Scientist: The target is UPF0102 protein A2039_00135, from the Cyanobacteriota/Melainabacteria group: MKQQNFLKGKAGENLAINFLEKQGFKIIEKNWRFSRMGELDIIAKDKNTLVFIEVKARSSNFFGNPLESVDEKKFNKIQKLAEIYLTKNPNIDFKDIRFDLIGILLKEKPEITYFKGVY

The starting binder is a nanobody: QLQLQESGPGLVKPSETLSLTCTVSGGSISSGIYFWGWIRQPPGKGLEWIGHIILGRNTNYEPSLENRVTISVDTSKNQFSLKLSSVTAADTAVYYCARRFSDGPYDHRGQGTLVTVSS

Co-folded model of the target and the binder:
Amino acid sequence: MKQQNFLKGKAGENLAINFLEKQGFKIIEKNWRFSRMGELDIIAKDKNTLVFIEVKARSSNFFGNPLESVDEKKFNKIQKLAEIYLTKNPNIDFKDIRFDLIGILLKEKPEITYFKGVY
Amino acid sequence: QLQLQESGPGLVKPSETLSLTCTVSGGSISSGIYFWGWIRQPPGKGLEWIGHIILGRNTNYEPSLENRVTISVDTSKNQFSLKLSSVTAADTAVYYCARRFSDGPYDHRGQGTLVTVSS
């Protein structure tokens, strides 16, 4: 369990980035932090859409649907972090914004599930 | 409680500019990362997206309307506006202003205002 949580942290993010790049996304930021409020896992562009992507890695199917782990408190924090990021980066160009979730089941052959527009 | 209200002339002559204003109350147009948009419903037809603005600067317009549409924000009045130039009878519709978060559905919408394009 603790070894899998360690793998979940680093390996999950690397898998998500590779997946997104194969989808044609341009990665802009990784693990962007603001003070002690938290972090945004991945910030990327999908053509003219700026996408904030959360990565949820798990070691078992029994932990349920990755969408079930996104609660109102977590979403409000992600939304506020995204607003701060945009305020600090006024020159970033986009026509649309989206919040996505990548779920990763960490096993010998990892399984990736991508959920577009989860908020 | 957030409310949106359309205002502007209900009759516009062909070739002139349709100009509408959406007044936002119960919340700030400059707070958060919301899309402030315009949609319309021509008589006997479905809803048509016109465009939106976010952060008072980033716009996205329906491609077929792009060269005739301008959406802008007046933060001092907590309003955003639509200008549609060179109108024809095909632009007769009920016009709605609306708000959405991310690529989700519009969560607040005005009552709508009929604009008729006629000589």
């Amino acid at each position: 369990m603790k070894q899998q949580n360690f793998l979940k942290g680093k390996a999950g993010e690397n898998l998500a980035i590779n997946f997104l790049e194969k989808q044609g996304f341009k990665i802009i930021e990784k693990n962007w932090r603001f003070s002690r409020m938290g972090e945004l896992d991945i910030i990327a562009k999908d053509k003219n859409t700026l996408v904030f992507i959360e990565v949820k890695a798990r070691s078992s199917n029994f932990f349920g649907n990755p969408l079930e782990s996104v609660d109102e408190k977590k979403f409000n924090k992600i939304q506020k972090l995204a607003e701060i990021y945009l305020t600090k980066n006024p020159n970033i160009d986009f026509k649309d914004i989206r919040f996505d979730l990548i779920g990763i089941l960490l096993k010998e052959k990892p399984e990736i599930t991508y959920f577009k527009g989860v908020y | 409680q957030l409310q949106l209200q359309e205002s502007g002339p209900g009759l516009v002559k062909p070739s002139e500019t349709l100009s509408l204003t959406c007044t936002v109350s119960g919340g700030s147009i400059s707070s958060g990362i919301y899309f402030w948009g315009w949609i319309r419903q021509p008589p006997g037809k479905g809803l048509e997206w016109i465009g939106h603005i976010i952060l008072g600067r980033n716009t996205n317009y329906e491609p077929s309307l792009e060269n005739r549409v301008t959406i802008s924000v007046d933060t001092s009045k907590n309003q955003f506006s639509l200008k549609l130039s060179s109108v024809t009878a095909a632009d007769t519709a009920v016009y709605y202003c609306a708000r959405r978060f991310s690529d989700g559905p519009y969560d607040h919408r005005g009552q709508g205002t009929l604009v008729t394009v006629s000589s």

Numbering each chain sequentially, where do they meet?

Colleague: CDR1 and CDR3 reach both a target helix carrying Q79 and E83 and a target strand, D96 to F99. CDR2 lies along target L86 and the loop holding F94 and K95. All structures and binding effects here are computed, not measured, and may be mistaken.

Scientist: Is complex formation favoured by the binder edits N58→H and D103→G?

Colleague: Favoured, the prediction says, so both enter the baseline. In CDR2, histidine keeps asparagine's packing and backbone hydrogen bond with target F94. In CDR3, glycine gives up target R98, while S102 gains target I97. Binder H52 and I54 lose contacts, so the gain has no clear explanation.

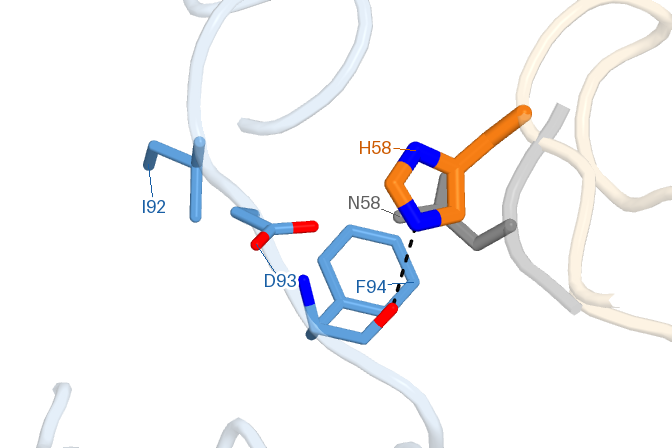
N58→H beside target I92, D93 and F94, with the old side chain gray, the new orange and the target blue. The close-ups each come from a single predicted structure, whose polar contacts are dashed; the text counts only contacts that most of the models share.

Scientist: Do I33→K and R100→N reduce affinity?

Colleague: Yes, predicted affinity falls sharply, and the binder cannot be reliably placed. I33 rests against target A82, E83 and I97, and R100 forms a salt bridge with target D96. Adding charge at a packed position or losing that bridge could each be responsible.

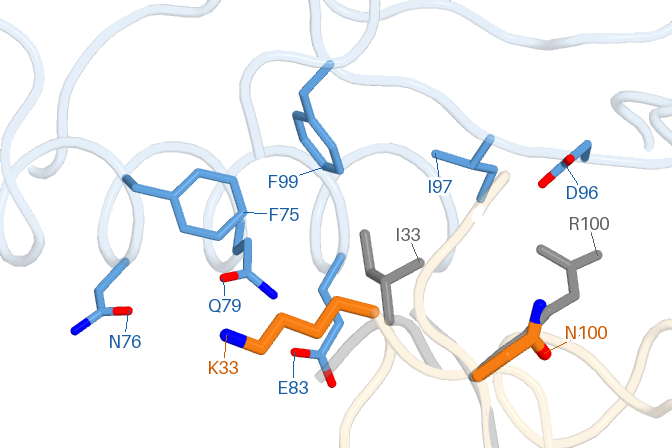
I33→K and R100→N laid onto the baseline pose, near target E83, D96 and I97.

Scientist: Does I33→L help or hurt?

Colleague: It helps in the prediction and is kept. This CDR1 residue still touches target E83 but trades A82 and I97 for F99. Leucine branches farther from the backbone, which may fit better between helix and strand.

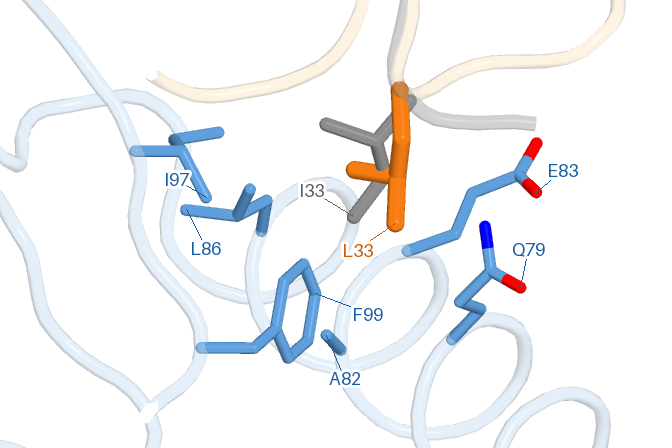
I33→L among target A82, E83, I97 and F99.

Scientist: What do H58→L and R100→Y do to affinity?

Colleague: They greatly lower predicted affinity, leaving no dependable arrangement. Leucine cannot supply histidine's hydrogen bond to target F94, nor tyrosine the charge that pairs with target D96. This trial cannot separate the two.

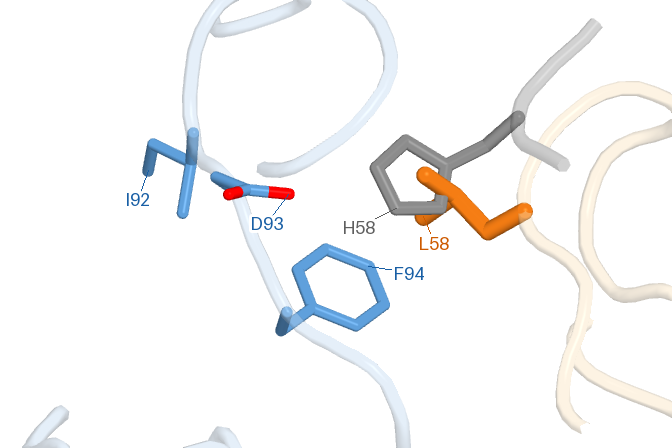
H58→L beside target I92, D93 and F94.

Scientist: Does G32→P outperform the baseline?

Colleague: No, it is predicted to underperform. Glycine in CDR1 only grazes target E83, whereas proline packs against it. Proline's rigid backbone may cost more than that contact returns.

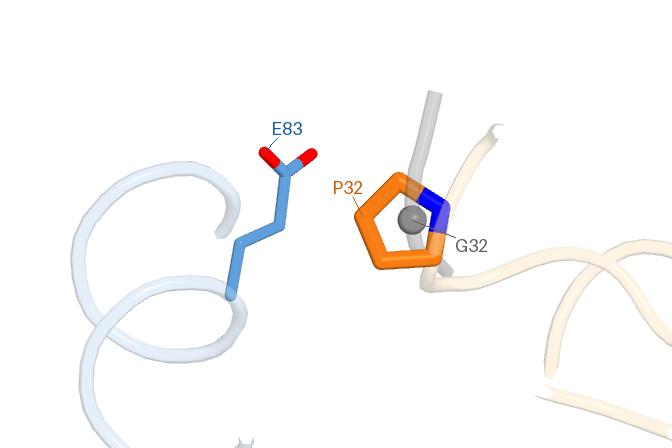
G32→P beside target E83.

Scientist: Is binding favoured or disfavoured by F35→H?

Colleague: Neither, as modelled, so F35 stays. In CDR1, phenylalanine lies against target F94, D96 and I97; histidine keeps only I97, adding a hydrogen bond to its backbone. Binder G32 and L33 gain contacts while R57 and N60 lose some, which may even out.

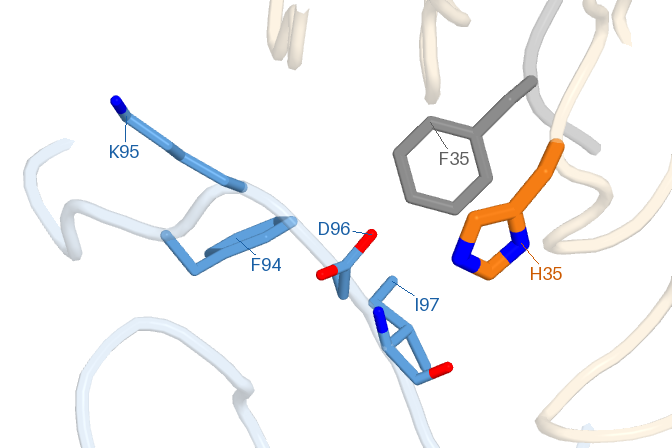
F35→H along target F94 to I97.

Scientist: Does F101→I reduce affinity?

Colleague: Yes, predicted affinity decreases. The CDR3 ring touches target F75, Q79, F99 and Y119, a largely aromatic patch, while isoleucine finds no lasting contact. New backbone hydrogen bonds from binder G32 and G103 apparently cannot compensate.

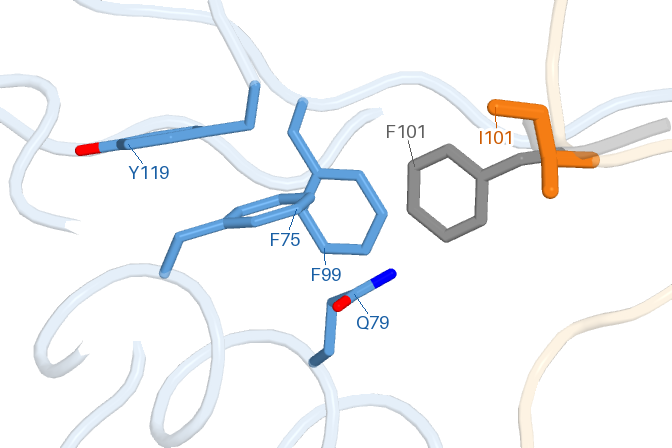
F101→I among target F75, Q79, F99 and Y119.

Scientist: Do F101→P and S102→E help or hurt?

Colleague: They are predicted to hurt. Proline loses all the ring's contacts. Glutamate exchanges serine's hydrogen bond to the target I97 backbone for one to Q79 and adds packing with F99. The missing ring is a plausible cause, though not isolated here.

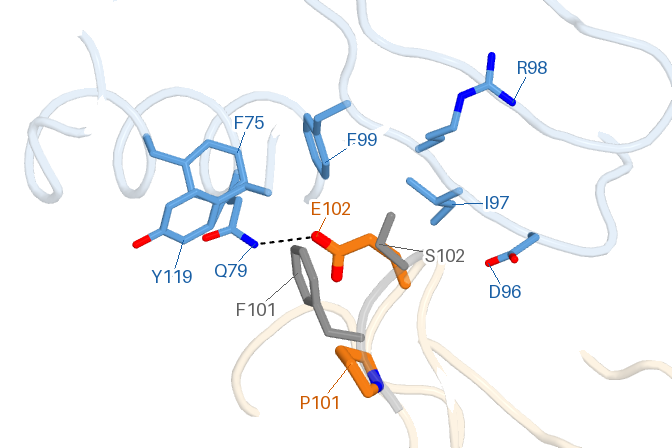
F101→P and S102→E near target F75, Q79, I97 and F99.

Scientist: What does L55→G do to affinity?

Colleague: It lowers computed affinity a great deal. Leucine in CDR2 leans on target L86, and glycine has no side chain to do so. Binder R57 and H58 also lose hydrogen bonds, although H52 gains one, suggesting that the leucine pair steadies this loop.

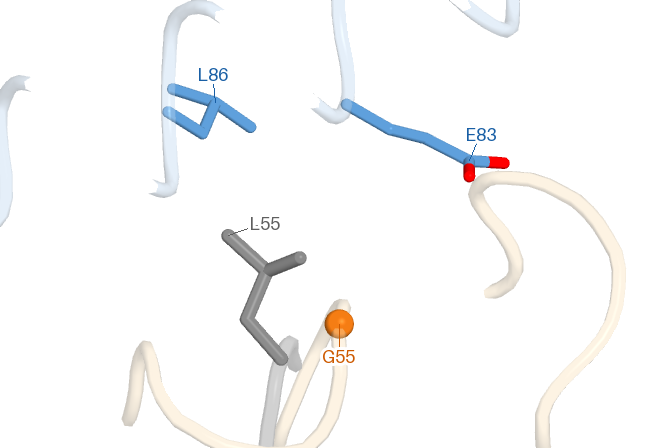
L55→G beside target E83 and L86.

Scientist: Does L33→E bind better than the baseline?

Colleague: No, far worse by prediction, with no trustworthy placement. Leucine sits against target E83 and F99, so glutamate would probably face a like charge while sacrificing hydrophobic packing.

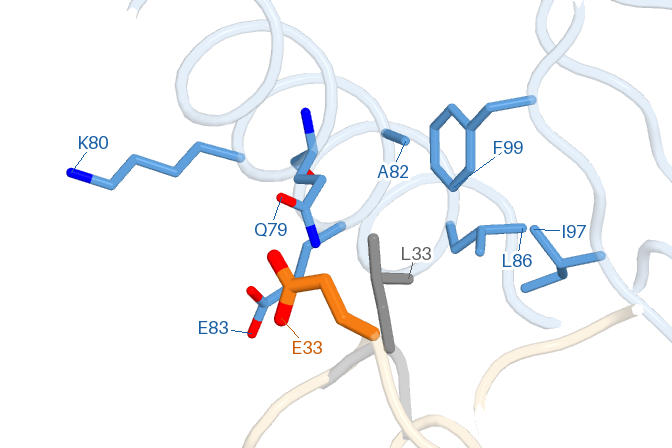
L33→E laid onto the baseline pose, near target E83, I97 and F99.

Scientist: Do S31→D and N60→M favour the complex?

Colleague: They strongly disfavour it in the model, and its geometry becomes uncertain. S31 in CDR1 has no stable contact. N60 in CDR2 touches target K95 and hydrogen-bonds to the F94 backbone, which methionine is unlikely to reproduce. Aspartate's charge might matter too.

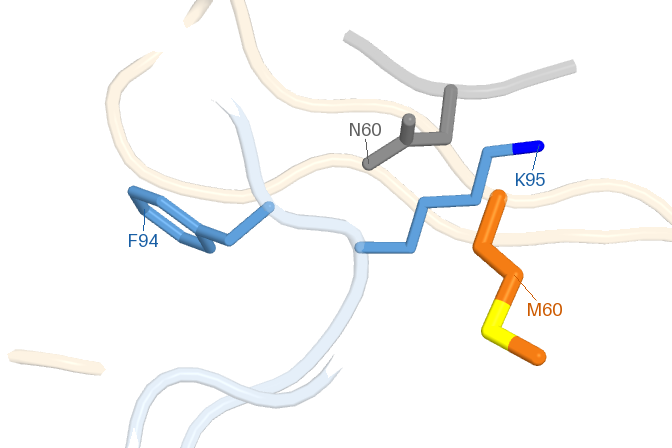
N60→M beside target F94 and K95.

Scientist: Does G32→Y reduce affinity?

Colleague: Yes, expected affinity drops steeply, and no convincing complex emerges. Glycine just brushes target E83. As with proline, the position may lack room or need glycine's backbone freedom.

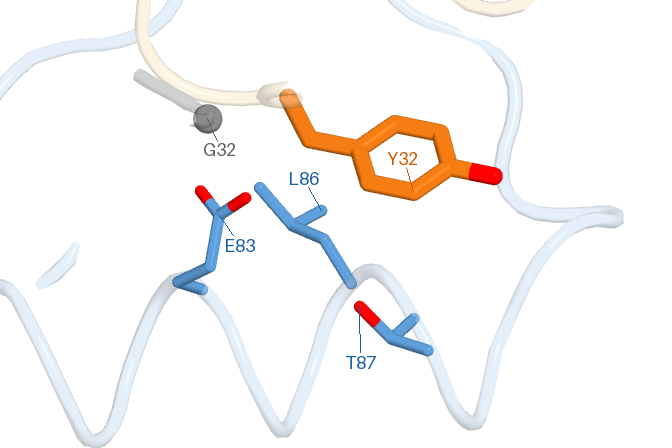
G32→Y beside target E83, L86 and T87.

Scientist: Do H58→Y and S102→Q help or hurt?

Colleague: They hurt predicted binding badly. Tyrosine adds target P90 and moves the hydrogen bond from the F94 backbone to that of L86, which binder R57 releases. Glutamine leaves target I97 for R98, F99 and Y119, and binder G103 loses its backbone pairing with I97. The larger side chains may displace both loops.

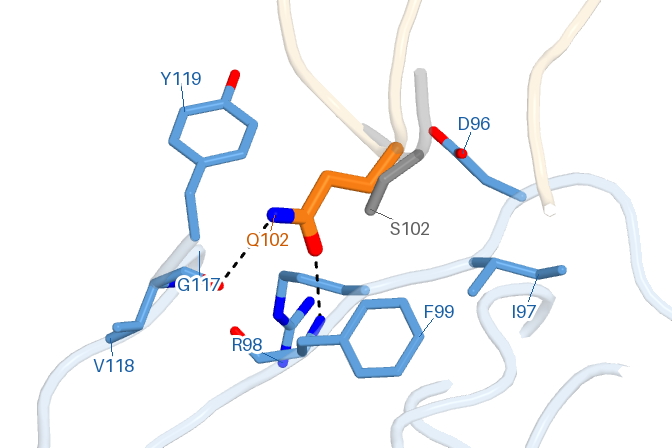
S102→Q near target I97, R98, F99 and Y119.

Scientist: What does G104→R do to affinity?

Colleague: It raises predicted affinity and joins the baseline. Glycine has no regular partner, whereas arginine lightly reaches the target's last residues, G117, V118 and Y119. Binder G103 also gains a backbone hydrogen bond to target D96, so CDR3 may be better seated.

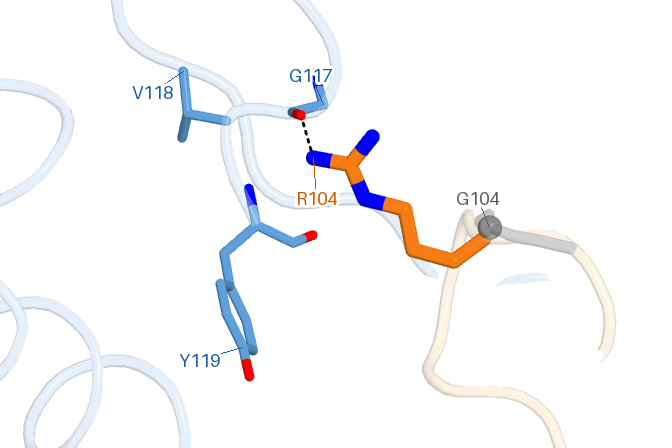
G104→R beside target G117, V118 and Y119.

Scientist: Does F101→L outperform that baseline?

Colleague: No, it is predicted to fall far short. Phenylalanine here packs against target Q79, which leucine scarcely reaches, and binder F35 loses target F94. Hydrophobicity without the broad ring seems insufficient.

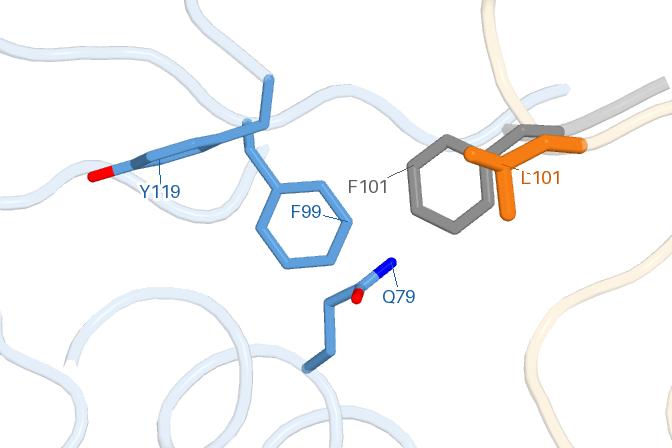
F101→L near target Q79, F99 and Y119.

Scientist: Is complex formation favoured by S102→I with G103→D?

Colleague: Favoured, as computed, and both are kept. Isoleucine extends serine's packing from target I97 to F99. The restored aspartate keeps the backbone pairing with I97, drops the bond to D96 and lies against R98, whose charge may suit it. Binder F35 also gains target K95. Neither edit can take sole credit.

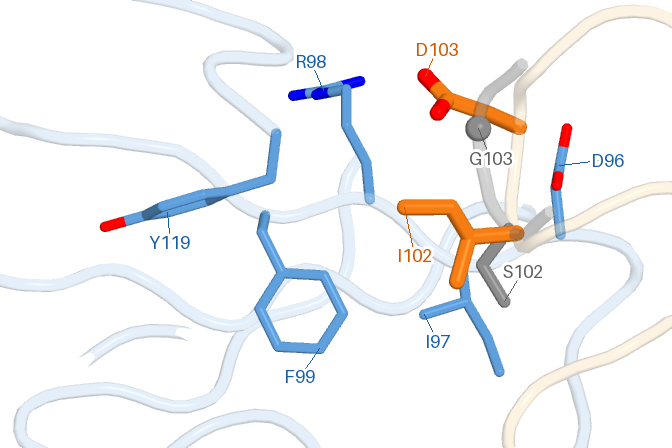
S102→I and G103→D along target D96 to F99.

Scientist: Do L33→I and F35→Y reduce affinity?

Colleague: Yes, modelled affinity decreases greatly. Isoleucine trades target F99 for A82, reversing an earlier favourable edit. Tyrosine hydrogen-bonds to target D96 and the I97 backbone but loses phenylalanine's packing from F94 to I97. The polar bonds may not repay that loss.

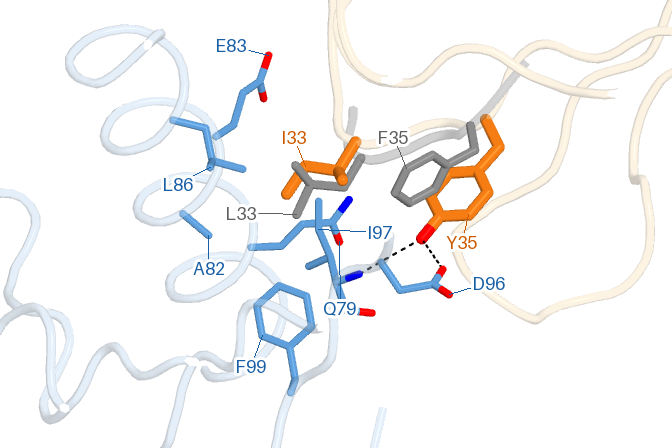
L33→I and F35→Y near target A82, E83, D96, I97 and F99.

Scientist: Which design is best overall?

Colleague: The one carrying I33→L, N58→H, S102→I and G104→R, with D103 back as it began. It is predicted to bind far better than the start, with a confidently modelled interface: QLQLQESGPGLVKPSETLSLTCTVSGGSISSGLYFWGWIRQPPGKGLEWIGHIILGRHTNYEPSLENRVTISVDTSKNQFSLKLSSVTAADTAVYYCARRFIDRPYDHRGQGTLVTVSS

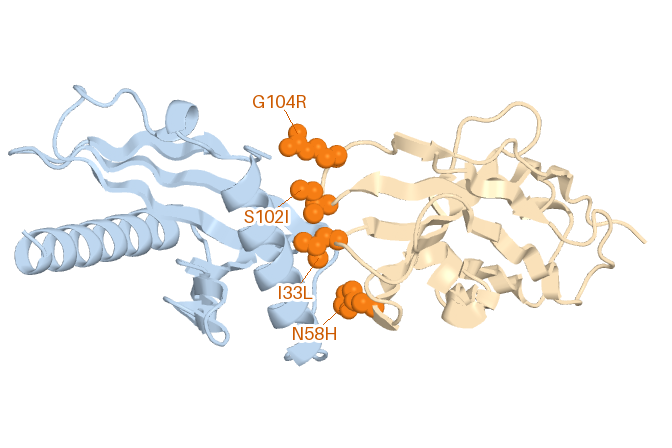
The final complex, target pale blue and binder pale orange, with side chains that differ from the start as orange spheres.

Scientist: What does this target want from a binder?

Colleague: The predictions favour well-fitted hydrophobic side chains: binder L33 against target E83 and F99, F35 along F94 to I97, L55 on L86, and the F101 ring on F75 and Q79. Isoleucine at 102, favoured together with D103, covers target I97 and F99.

Polar contacts go largely to the target's backbone: binder R57 to L86, H58 and N60 to F94, D103 to I97, and R104 to Y119. Binder R100 pairs with target D96, though no trial isolates its value.

The predictions favour keeping glycine at 32 and avoiding charge at 33, removal of the side chain at 55, and aliphatic replacements at 101. Extra hydrogen bonds bring no predicted gain where existing ring packing is given up.